Side-chain replacements in a minibinder against endonuclease YncB

The target was endonuclease YncB, a thermonuclease-family protein from Pseudomonadota.

Target sequence: MVWRCVVLAVVFTTSATCLSAEPSNISGVASVIDADTIEVHGQRIRLFGIDAIESSQACTRDDGSTWRCGKDSAFALADHIARSPIDCDVRDVDRYGRLIAVCRKGKEDINAWLVRNGWAVAYTDYSVDYVGEQRLAEKEKRGIWSASFEMPWTWRRNR

Starting binder sequence: GYYYMYGYYKGKRYRVRMPGDPDDPYPDADDPYADDPYPDYIDPDDLSPEDRREFYAYMASINPRFAAAQ

This is the structural model for those sequences.
């Protein structure tokens, strides 16, 4: 049963809290759309606080060769979660109806895992929670930090 | 437009194409595997009809949007 922002009410004359709300938690086996967007039970989920390399985005290695880092980022997430159920803690719903969530495989925050391994950057317009993971990934040259790449928001604007 | 979903089935990666969501402001129109000479994922179009049916039943069991798109 889905609850909206109404606790109850006698015919809505008192302050309506929520008539019903989106689920605050959703769990299940995910399909990966790109490294910051998944679907669980047919519900689109955007991972909170991070911005991933787009699945069609490429990186440039130090030797000048092209690396399909967007393809690898999507499969890095898919490989990591495999068929394990994930638990997503919903923080918000955006204007397009996507759930904005922190998702966990067991006790592991997969939003953090993505940043720590260099598949996403911290999206500080929304949160500073993943800045530490990004700094470690940069220092260790993990994932995209081993190469040159456009920030995902710049790449999207140039398309 | 379209978008792609990735995951695992029977120990192999999969990729499926979904009809685009008209509410999605950033549809991904590119095929990220256009240049992959050695794909190591299940393409449902390459499965036998019986294997495809089994795979689609699995996908539908985990994703009702996939079921509705078939």
């Amino acid at each position: 049963m889905v609850w909206r922002c109404v606790v109850l009410a006698v015919v809505f004359t008192t302050s309506a809290t929520c008539l019903s709300a989106e689920p605050s938690n959703i769990s299940g086996v995910a399909s990966v759309i790109d490294a910051d967007t998944i679907e669980v039970h047919g519900q689109r989920i955007r991972l909170f606080g991070i911005d991933a390399i787009e699945s069609s985005q490429a990186c440039t290695r130090d030797d000048g060769s092209t690396w399909r880092c967007g393809k690898d980022s999507a499969f890095a997430l898919a490989d990591h979660i495999a068929r394990s159920p994930i638990d997503c803690d919903v923080r918000d719903v955006d204007r397009y109806g996507r759930l904005i969530a922190v998702c966990r495989k067991g006790k592991e925050d997969i939003n953090a895992w993505l940043v720590r391994n260099g598949w996403a950057v911290a999206y500080t317009d929304y949160s500073v929670d993943y800045v530490g993971e990004q700094r470690l990934a940069e220092k260790e040259k993990r994932g995209i930090w081993s190469a040159s790449f456009e920030m995902p928001w710049t790449w999207r604007r140039n398309r | 437009g379209y978008y792609y979903m990735y995951g695992y089935y029977k120990g192999k990666r999969y990729r499926v194409r979904m009809p685009g969501d008209p509410d999605d402001p950033y549809p991904d129109a590119d095929d990220p595997y256009a240049d992959d000479p050695y794909p190591d994922y299940i393409d449902p179009d390459d499965l036998s009809p019986e294997d495809r049916r089994e795979f689609y039943a699995y996908m539908a069991s985990i994703n009702p949007r996939f079921a509705a798109a078939q």

All structures and changes in binding described here were computed, and none was measured.

Round 1 applied Tyr3→Ile/Arg13→Gln/Tyr58→Asp/Pro64→Glu to the starting binder, the first incumbent. Tyr3, on the first strand, lay against target Ile33 and hydrogen-bonded to Glu39 and Arg44. Arg13, on the second, rested on target Phe75 and formed a salt bridge with Asp79, while helical Tyr58 and loop residue Pro64 met target Arg83 and His41, respectively. The variant ranked far worse. It had no reliable pose, perhaps because so many contacts were disturbed together.

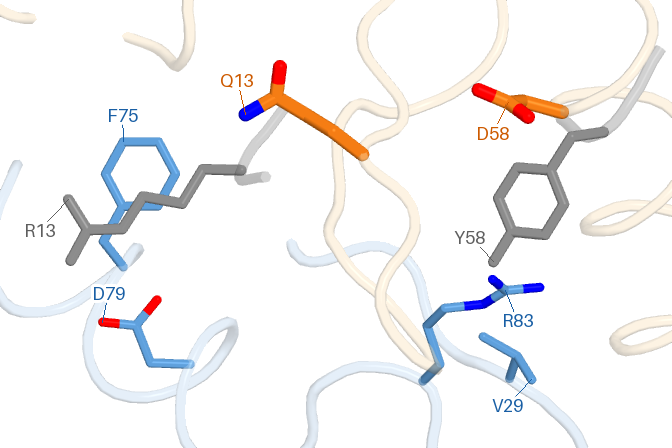
Arg13→Gln and Tyr58→Asp overlaid on the earlier pose near target Phe75, Asp79 and Arg83, with old side chains gray, new ones orange and target residues blue. Throughout, dashed lines are the polar contacts of just the one model drawn; some don't hold up in repeat predictions, and the text doesn't count them.

Round 2 tested Tyr4→Arg/Tyr33→Gln/Asp35→Leu. Tyr4 only grazed target Val32 and Ile33, and Asp35 grazed Arg68, whereas loop residue Tyr33 lay against target Lys71 and Phe75. This design also ranked far worse. Its placement was uncertain, and although losing the Tyr33 ring may have mattered, no single replacement could be blamed.

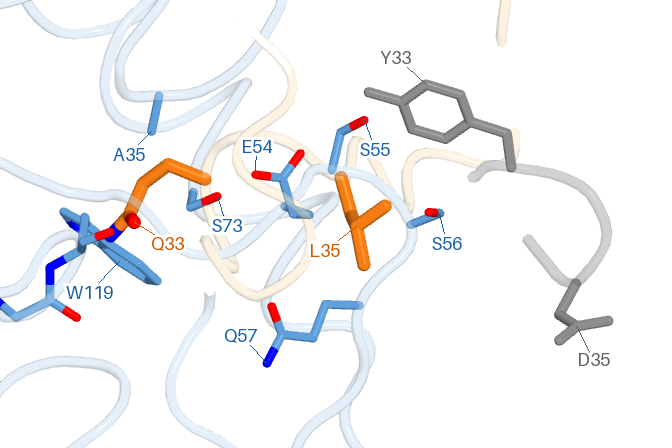
Tyr33→Gln and Asp35→Leu overlaid on the earlier pose near target Ser55, Ser56 and Gln57.

Round 3 combined Met5→Phe/Arg13→Tyr/Tyr33→Asp. Met5, on the first strand, contacted target Ser31 and Glu39, and the other two residues both touched Phe75. The combination ranked far worse. No dependable complex emerged, possibly because two neighbors of Phe75 changed just as the charge pairing with Asp79 was removed.

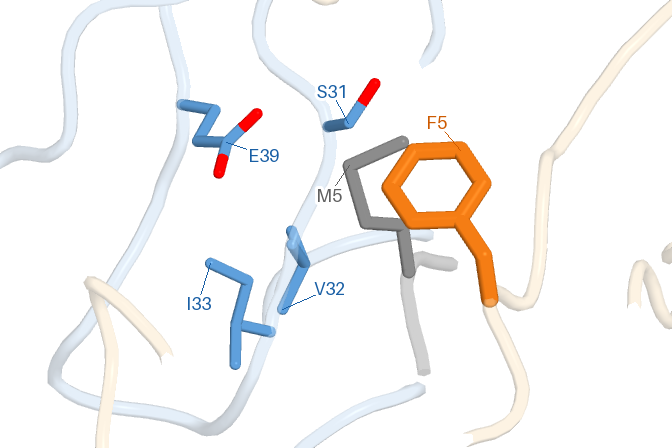
Met5→Phe overlaid on the earlier pose beside target Ser31, Val32, Ile33 and Glu39.

In round 4, Lys10→Glu/Arg13→Asn/Asp36→Lys altered a loop lysine that brushed target Arg83, along with the binder's salt-bridge partners for Asp79 and Lys71. The result ranked far worse. The pose was unresolved, plausibly because neither bridge could form and Lys36 would repel target Lys71.

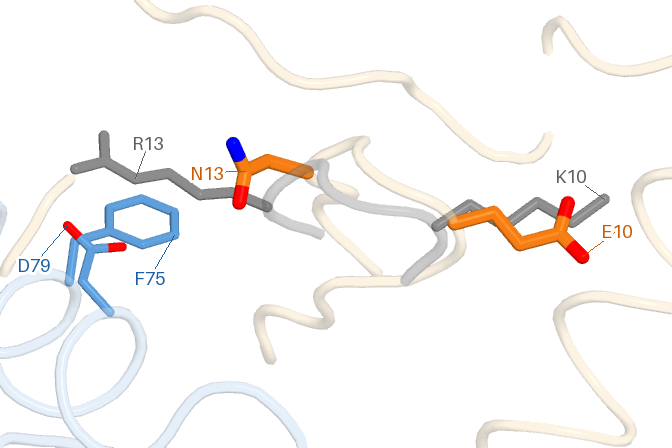
Arg13→Asn and Lys10→Glu overlaid on the earlier pose with target Phe75 and Asp79.

Round 5 introduced Lys10→Asn/Pro32→Val/Tyr33→Arg/Asp36→Glu. Pro32 sat against target Ser56 and made a backbone hydrogen bond to Arg68, Tyr33 and Asp36 both engaged Lys71, and Lys10 was peripheral. The variant ranked worse. It could not be placed with confidence; an arginine near target Lys71 and a loop loosened by losing proline were both possible causes.

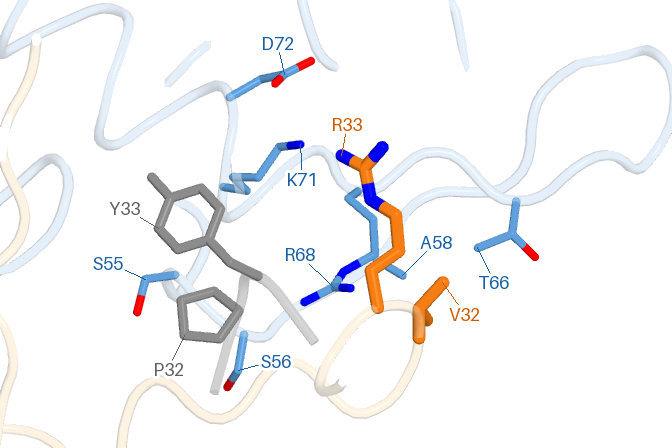
Tyr33→Arg and Pro32→Val overlaid on the earlier pose near target Ser56, Arg68 and Lys71.

Round 6 tried Tyr3→Trp/Asp23→Lys/Tyr33→Phe/Tyr41→Trp. Tyr3 met target Ile33, Glu39 and Arg44, Asp23 skimmed Tyr96, and Tyr33 and Tyr41 shared Phe75. The design ranked about the same, and the incumbent stayed. Trp3 retained the packing without the hydrogen bonds, and Lys23 made no lasting contact. Phe33 met target Ser55 and Lys71, while Trp41 covered Lys71 and Phe75. Keeping rings at all three aromatic positions probably preserved enough buried surface.

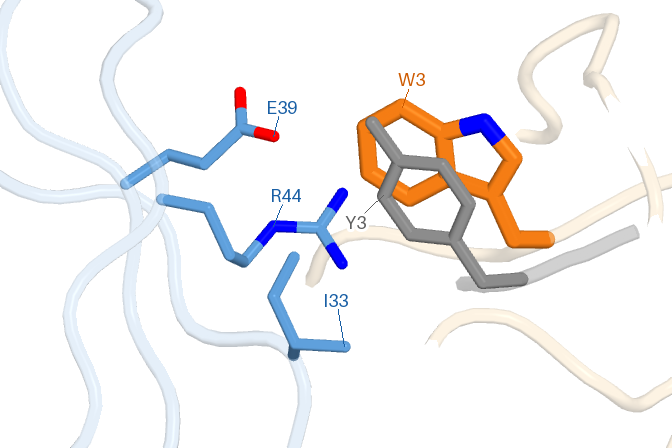
Tyr3→Trp with target Ile33, Glu39 and Arg44.

Round 7 made Tyr3→Arg/Arg13→Tyr/Asp36→Tyr, replacing the ring beside target Ile33 and Arg44 and the partners of Asp79 and Lys71. It ranked far worse. No credible pose was found, perhaps because two salt bridges were forfeited and Arg3 would bring positive charge toward target Arg44.

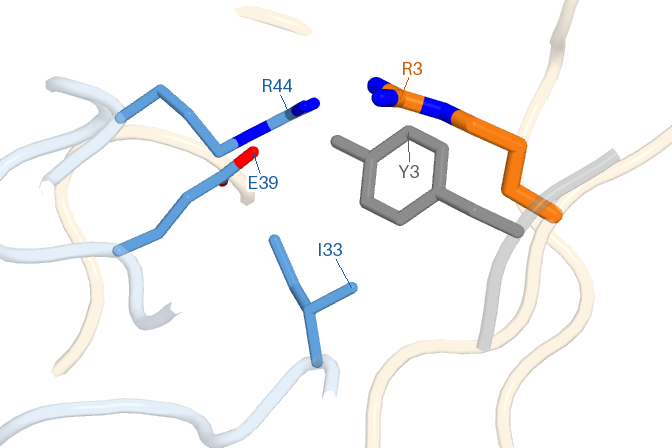
Tyr3→Arg overlaid on the earlier pose with target Ile33, Glu39 and Arg44.

Round 8 examined Tyr6→Phe/Gly20→Lys/Glu54→Ala. Tyr6, on the first strand, formed a backbone-to-backbone hydrogen bond with target Val32 and nestled against Val32, Ala74 and Phe75; the other two had no steady target contact. The variant ranked better and became the incumbent. Phe6 kept the backbone bond and the packing on Val32 and Phe75, although its Ala74 contact and the Tyr41 contact with Phe75 lapsed. Lys20 and Ala54 stayed clear of the target. Shedding a hydroxyl may have suited this nonpolar patch, but the three effects were not separated.

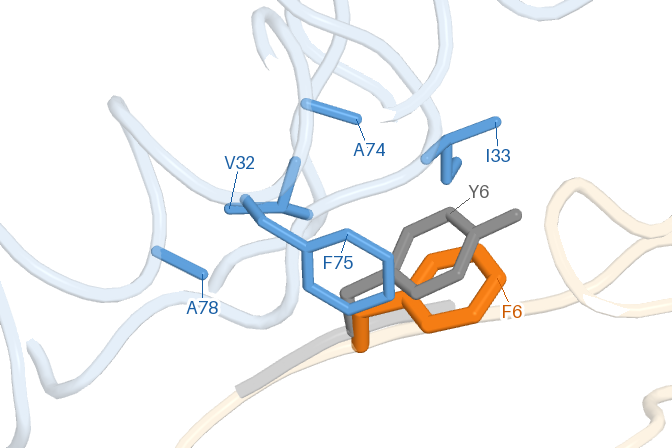
Tyr6→Phe among target Val32, Ile33, Ala74, Phe75 and Ala78.

Round 9 applied Met5→Arg/Pro27→Phe/Pro32→Leu/Ile62→Val. In the incumbent, Met5 touched target Ser31 and Glu39, Pro32 touched Lys71, Ile62 touched Val29, and Pro27 had no regular partner. The design ranked far worse. Its pose was unreliable, which might reflect partial burial of a charge at position 5 or the loss of two loop-stiffening prolines.

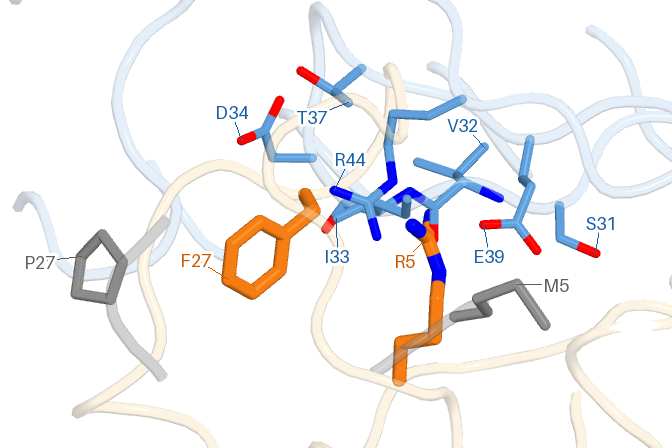
Met5→Arg and Pro27→Phe overlaid on the earlier pose near target Ser31, Ile33 and Glu39.

Round 10 tested Arg13→Lys alone, at the residue contacting target Phe75 and Asp79. This conservative replacement ranked worse. Lys13 kept both the packing and the salt bridge, so the contacts offered little explanation, although binder Arg65 now lay near the like-charged target Arg44. Arginine's flat guanidinium group may fit the Phe75 ring more closely than an amine does.

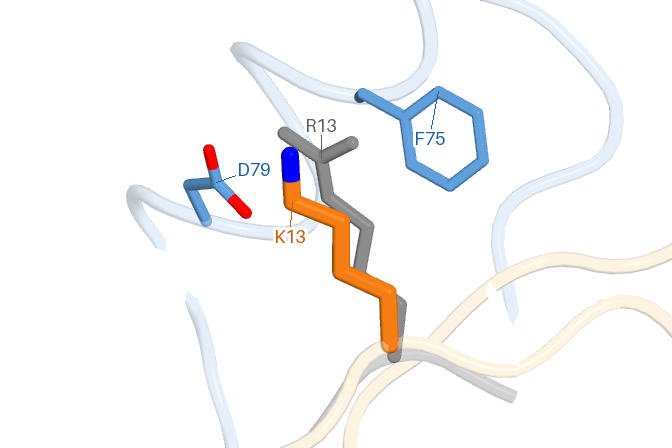
Arg13→Lys beside target Phe75 and Asp79.

In round 11, Gly7→Phe replaced a first-strand residue that only just reached target Ala78. The variant ranked far worse. It had no trustworthy pose, suggesting that a bulky ring either obstructed the strand's approach to the target or disrupted the binder's fold.

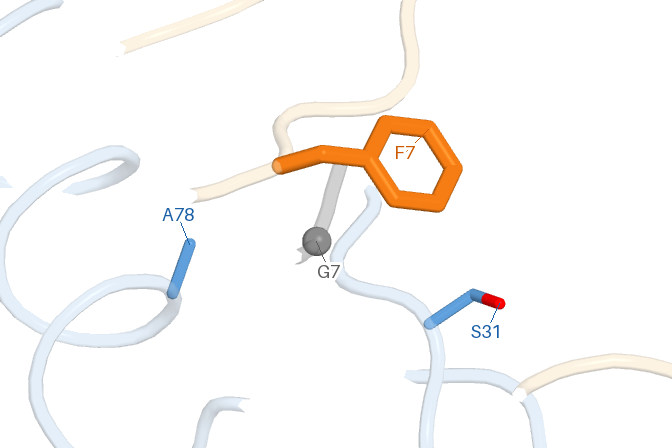
Gly7→Phe overlaid on the earlier pose with target Ser31 and Ala78.

Round 12 made Arg65→Glu in a loop where the arginine formed a salt bridge with target Glu39 and hydrogen-bonded to the Gly42 backbone. The reversed charge ranked worse. Glu65 merely rested against Gly42, and the likely cost was losing both polar interactions while putting one acid near another.

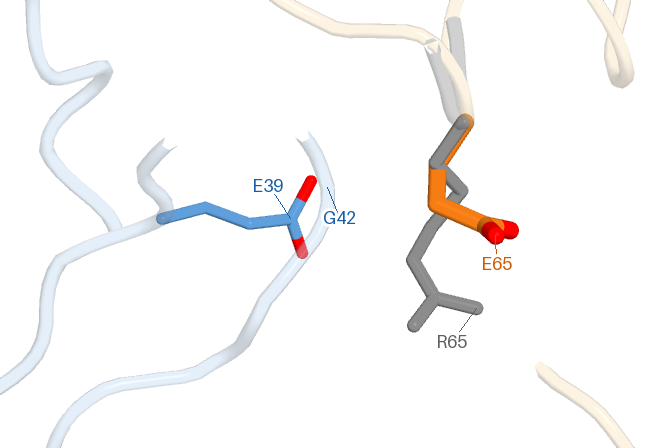
Arg65→Glu with target Glu39 and Gly42.

Round 13 tried Tyr3→Gln, where the tyrosine now lay on target Ile33 and Glu39 and hydrogen-bonded to the latter. It ranked worse. Gln3 hydrogen-bonded to target Arg44 but lost the packing, leaving Met5 to contact Ile33, and Arg65 lost its bond to Gly42. Together with the tryptophan tolerated in round 6, this suggested that ring surface mattered more here than hydrogen bonding.

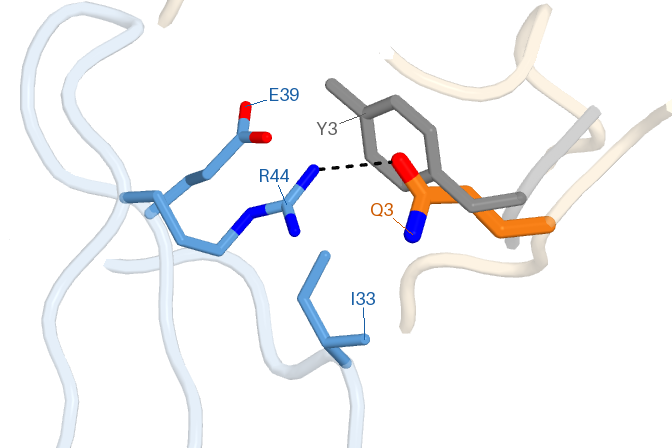
Tyr3→Gln with target Ile33, Glu39 and Arg44.

Round 14 combined Phe6→Tyr/Arg13→Lys/Pro25→Asp. Phe6 contacted target Val32 and Phe75, Arg13 contacted Phe75 and Asp79, and loop residue Pro25 lay on Tyr96. The set ranked worse. Tyr6 added contacts with target Ile33 and Ala74, but Lys13 made no salt bridge, Asp25 scarcely reached Tyr96, and binder Tyr14 lost a hydrogen bond to Ser31. Lys13 had been unfavorable alone and could account for the decline.

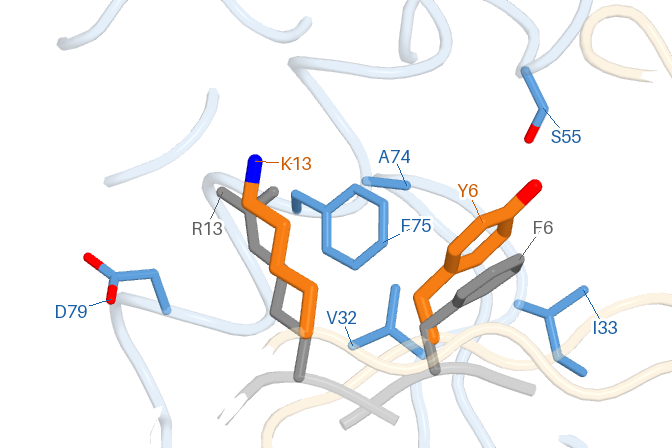
Phe6→Tyr and Arg13→Lys with target Val32, Ile33, Ala74, Phe75 and Asp79.

Round 15 introduced Met5→Phe/Tyr33→Asp/Asp43→Tyr/Leu47→Met. Met5 touched target Ser31 and Glu39, Tyr33 touched Phe75, and loop residues Asp43 and Leu47 had no steady contact. The design ranked better, and all four replacements passed to the new incumbent. In a shifted pose, Phe5 added target Ile33 to its contacts, Asp33 formed a salt bridge with Lys71, and Tyr43 and Met47 remained off the interface. Phe6 traded its packing on Val32 for Ile33, Ser55 and Ala74, and Tyr3 lost Glu39. Broader aromatic packing and the new charge pair probably helped, though neither was isolated. Phe5 and Asp33 had also appeared in round 3, so that result may have stemmed from Arg13→Tyr or from the different background.

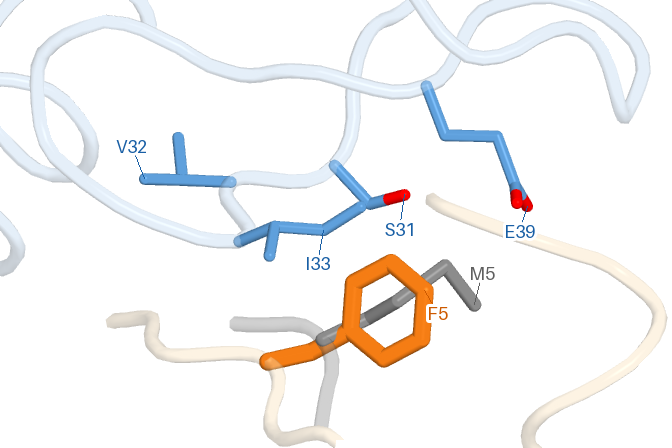
Met5→Phe against target Ser31, Val32, Ile33 and Glu39.

Round 16 tested Phe5→His/Pro25→Ile/Tyr41→Trp. Phe5 spanned target Ser31, Ile33 and Glu39, Pro25 met Tyr96, and Tyr41 again met Phe75. The variant ranked far worse. No convincing pose remained. Because Trp41 had been tolerated in round 6, the more polar ring at position 5 or the missing proline seemed likelier causes.

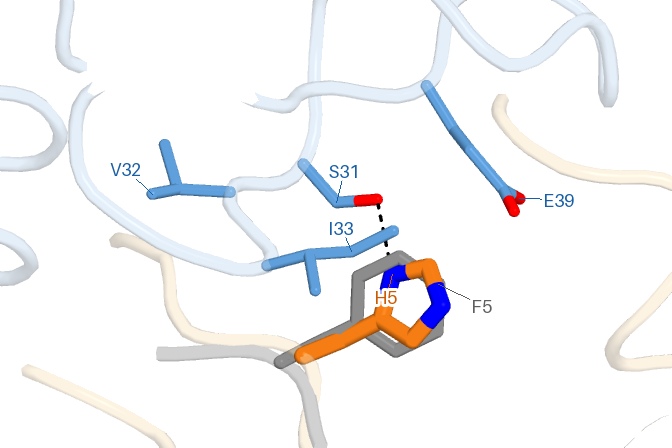
Phe5→His overlaid on the earlier pose with target Ser31, Val32, Ile33 and Glu39.

Round 17 made Ala69→Leu near the binder's C-terminus, where the alanine had no steady target contact. It ranked better and was adopted. Leu69 likewise stayed off the target, and a hydrogen bond from binder Ser61 to target Arg83 disappeared, so the contacts did not explain the gain.

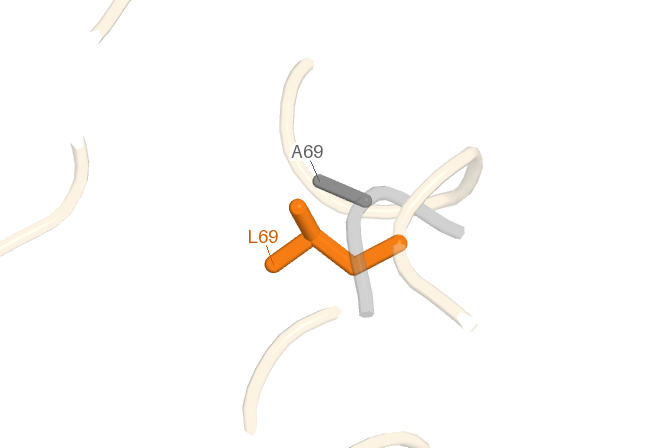
Ala69→Leu, with no target residue near enough to be drawn.

The round 17 design was the best overall and ranked far better than the start, with a confidently predicted interface. It carried Met5→Phe/Tyr6→Phe/Gly20→Lys/Tyr33→Asp/Asp43→Tyr/Leu47→Met/Glu54→Ala/Ala69→Leu.

Final binder sequence: GYYYFFGYYKGKRYRVRMPKDPDDPYPDADDPDADDPYPDYIYPDDMSPEDRRAFYAYMASINPRFAALQ

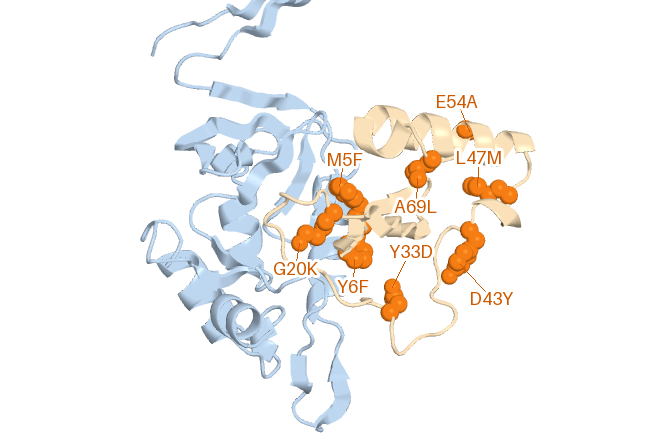
The whole final complex, with the target pale blue, the binder pale orange and side chains differing from the start as orange spheres.

Overall, the predictions favored a binder strand hydrogen-bonded through the backbone of position 6 to target Val32, with aromatic rings at positions 3, 5 and 6 covering target Ile33 and glycine at 7. Target Phe75 was surrounded by binder Phe6, Tyr8, Arg13 and Tyr41. Arginine was preferred at 13, even though its salt bridge to Asp79 was absent from the final model. Around this core, the favored design matched the target's charges, pairing binder Arg65 with Glu39, Asp33 with Lys71, Asp24 with Arg44 and Asp30 with Arg159, although the last two pairs were never tested by replacement. The predictions argued against bulk at position 7, glutamine in place of the ring at 3, lysine at 13 and an acid at 65. On weaker evidence from combined replacements, they also disfavored polar side chains at 5, positive charge facing target Lys71 and removal of the loop prolines at 25 and 32.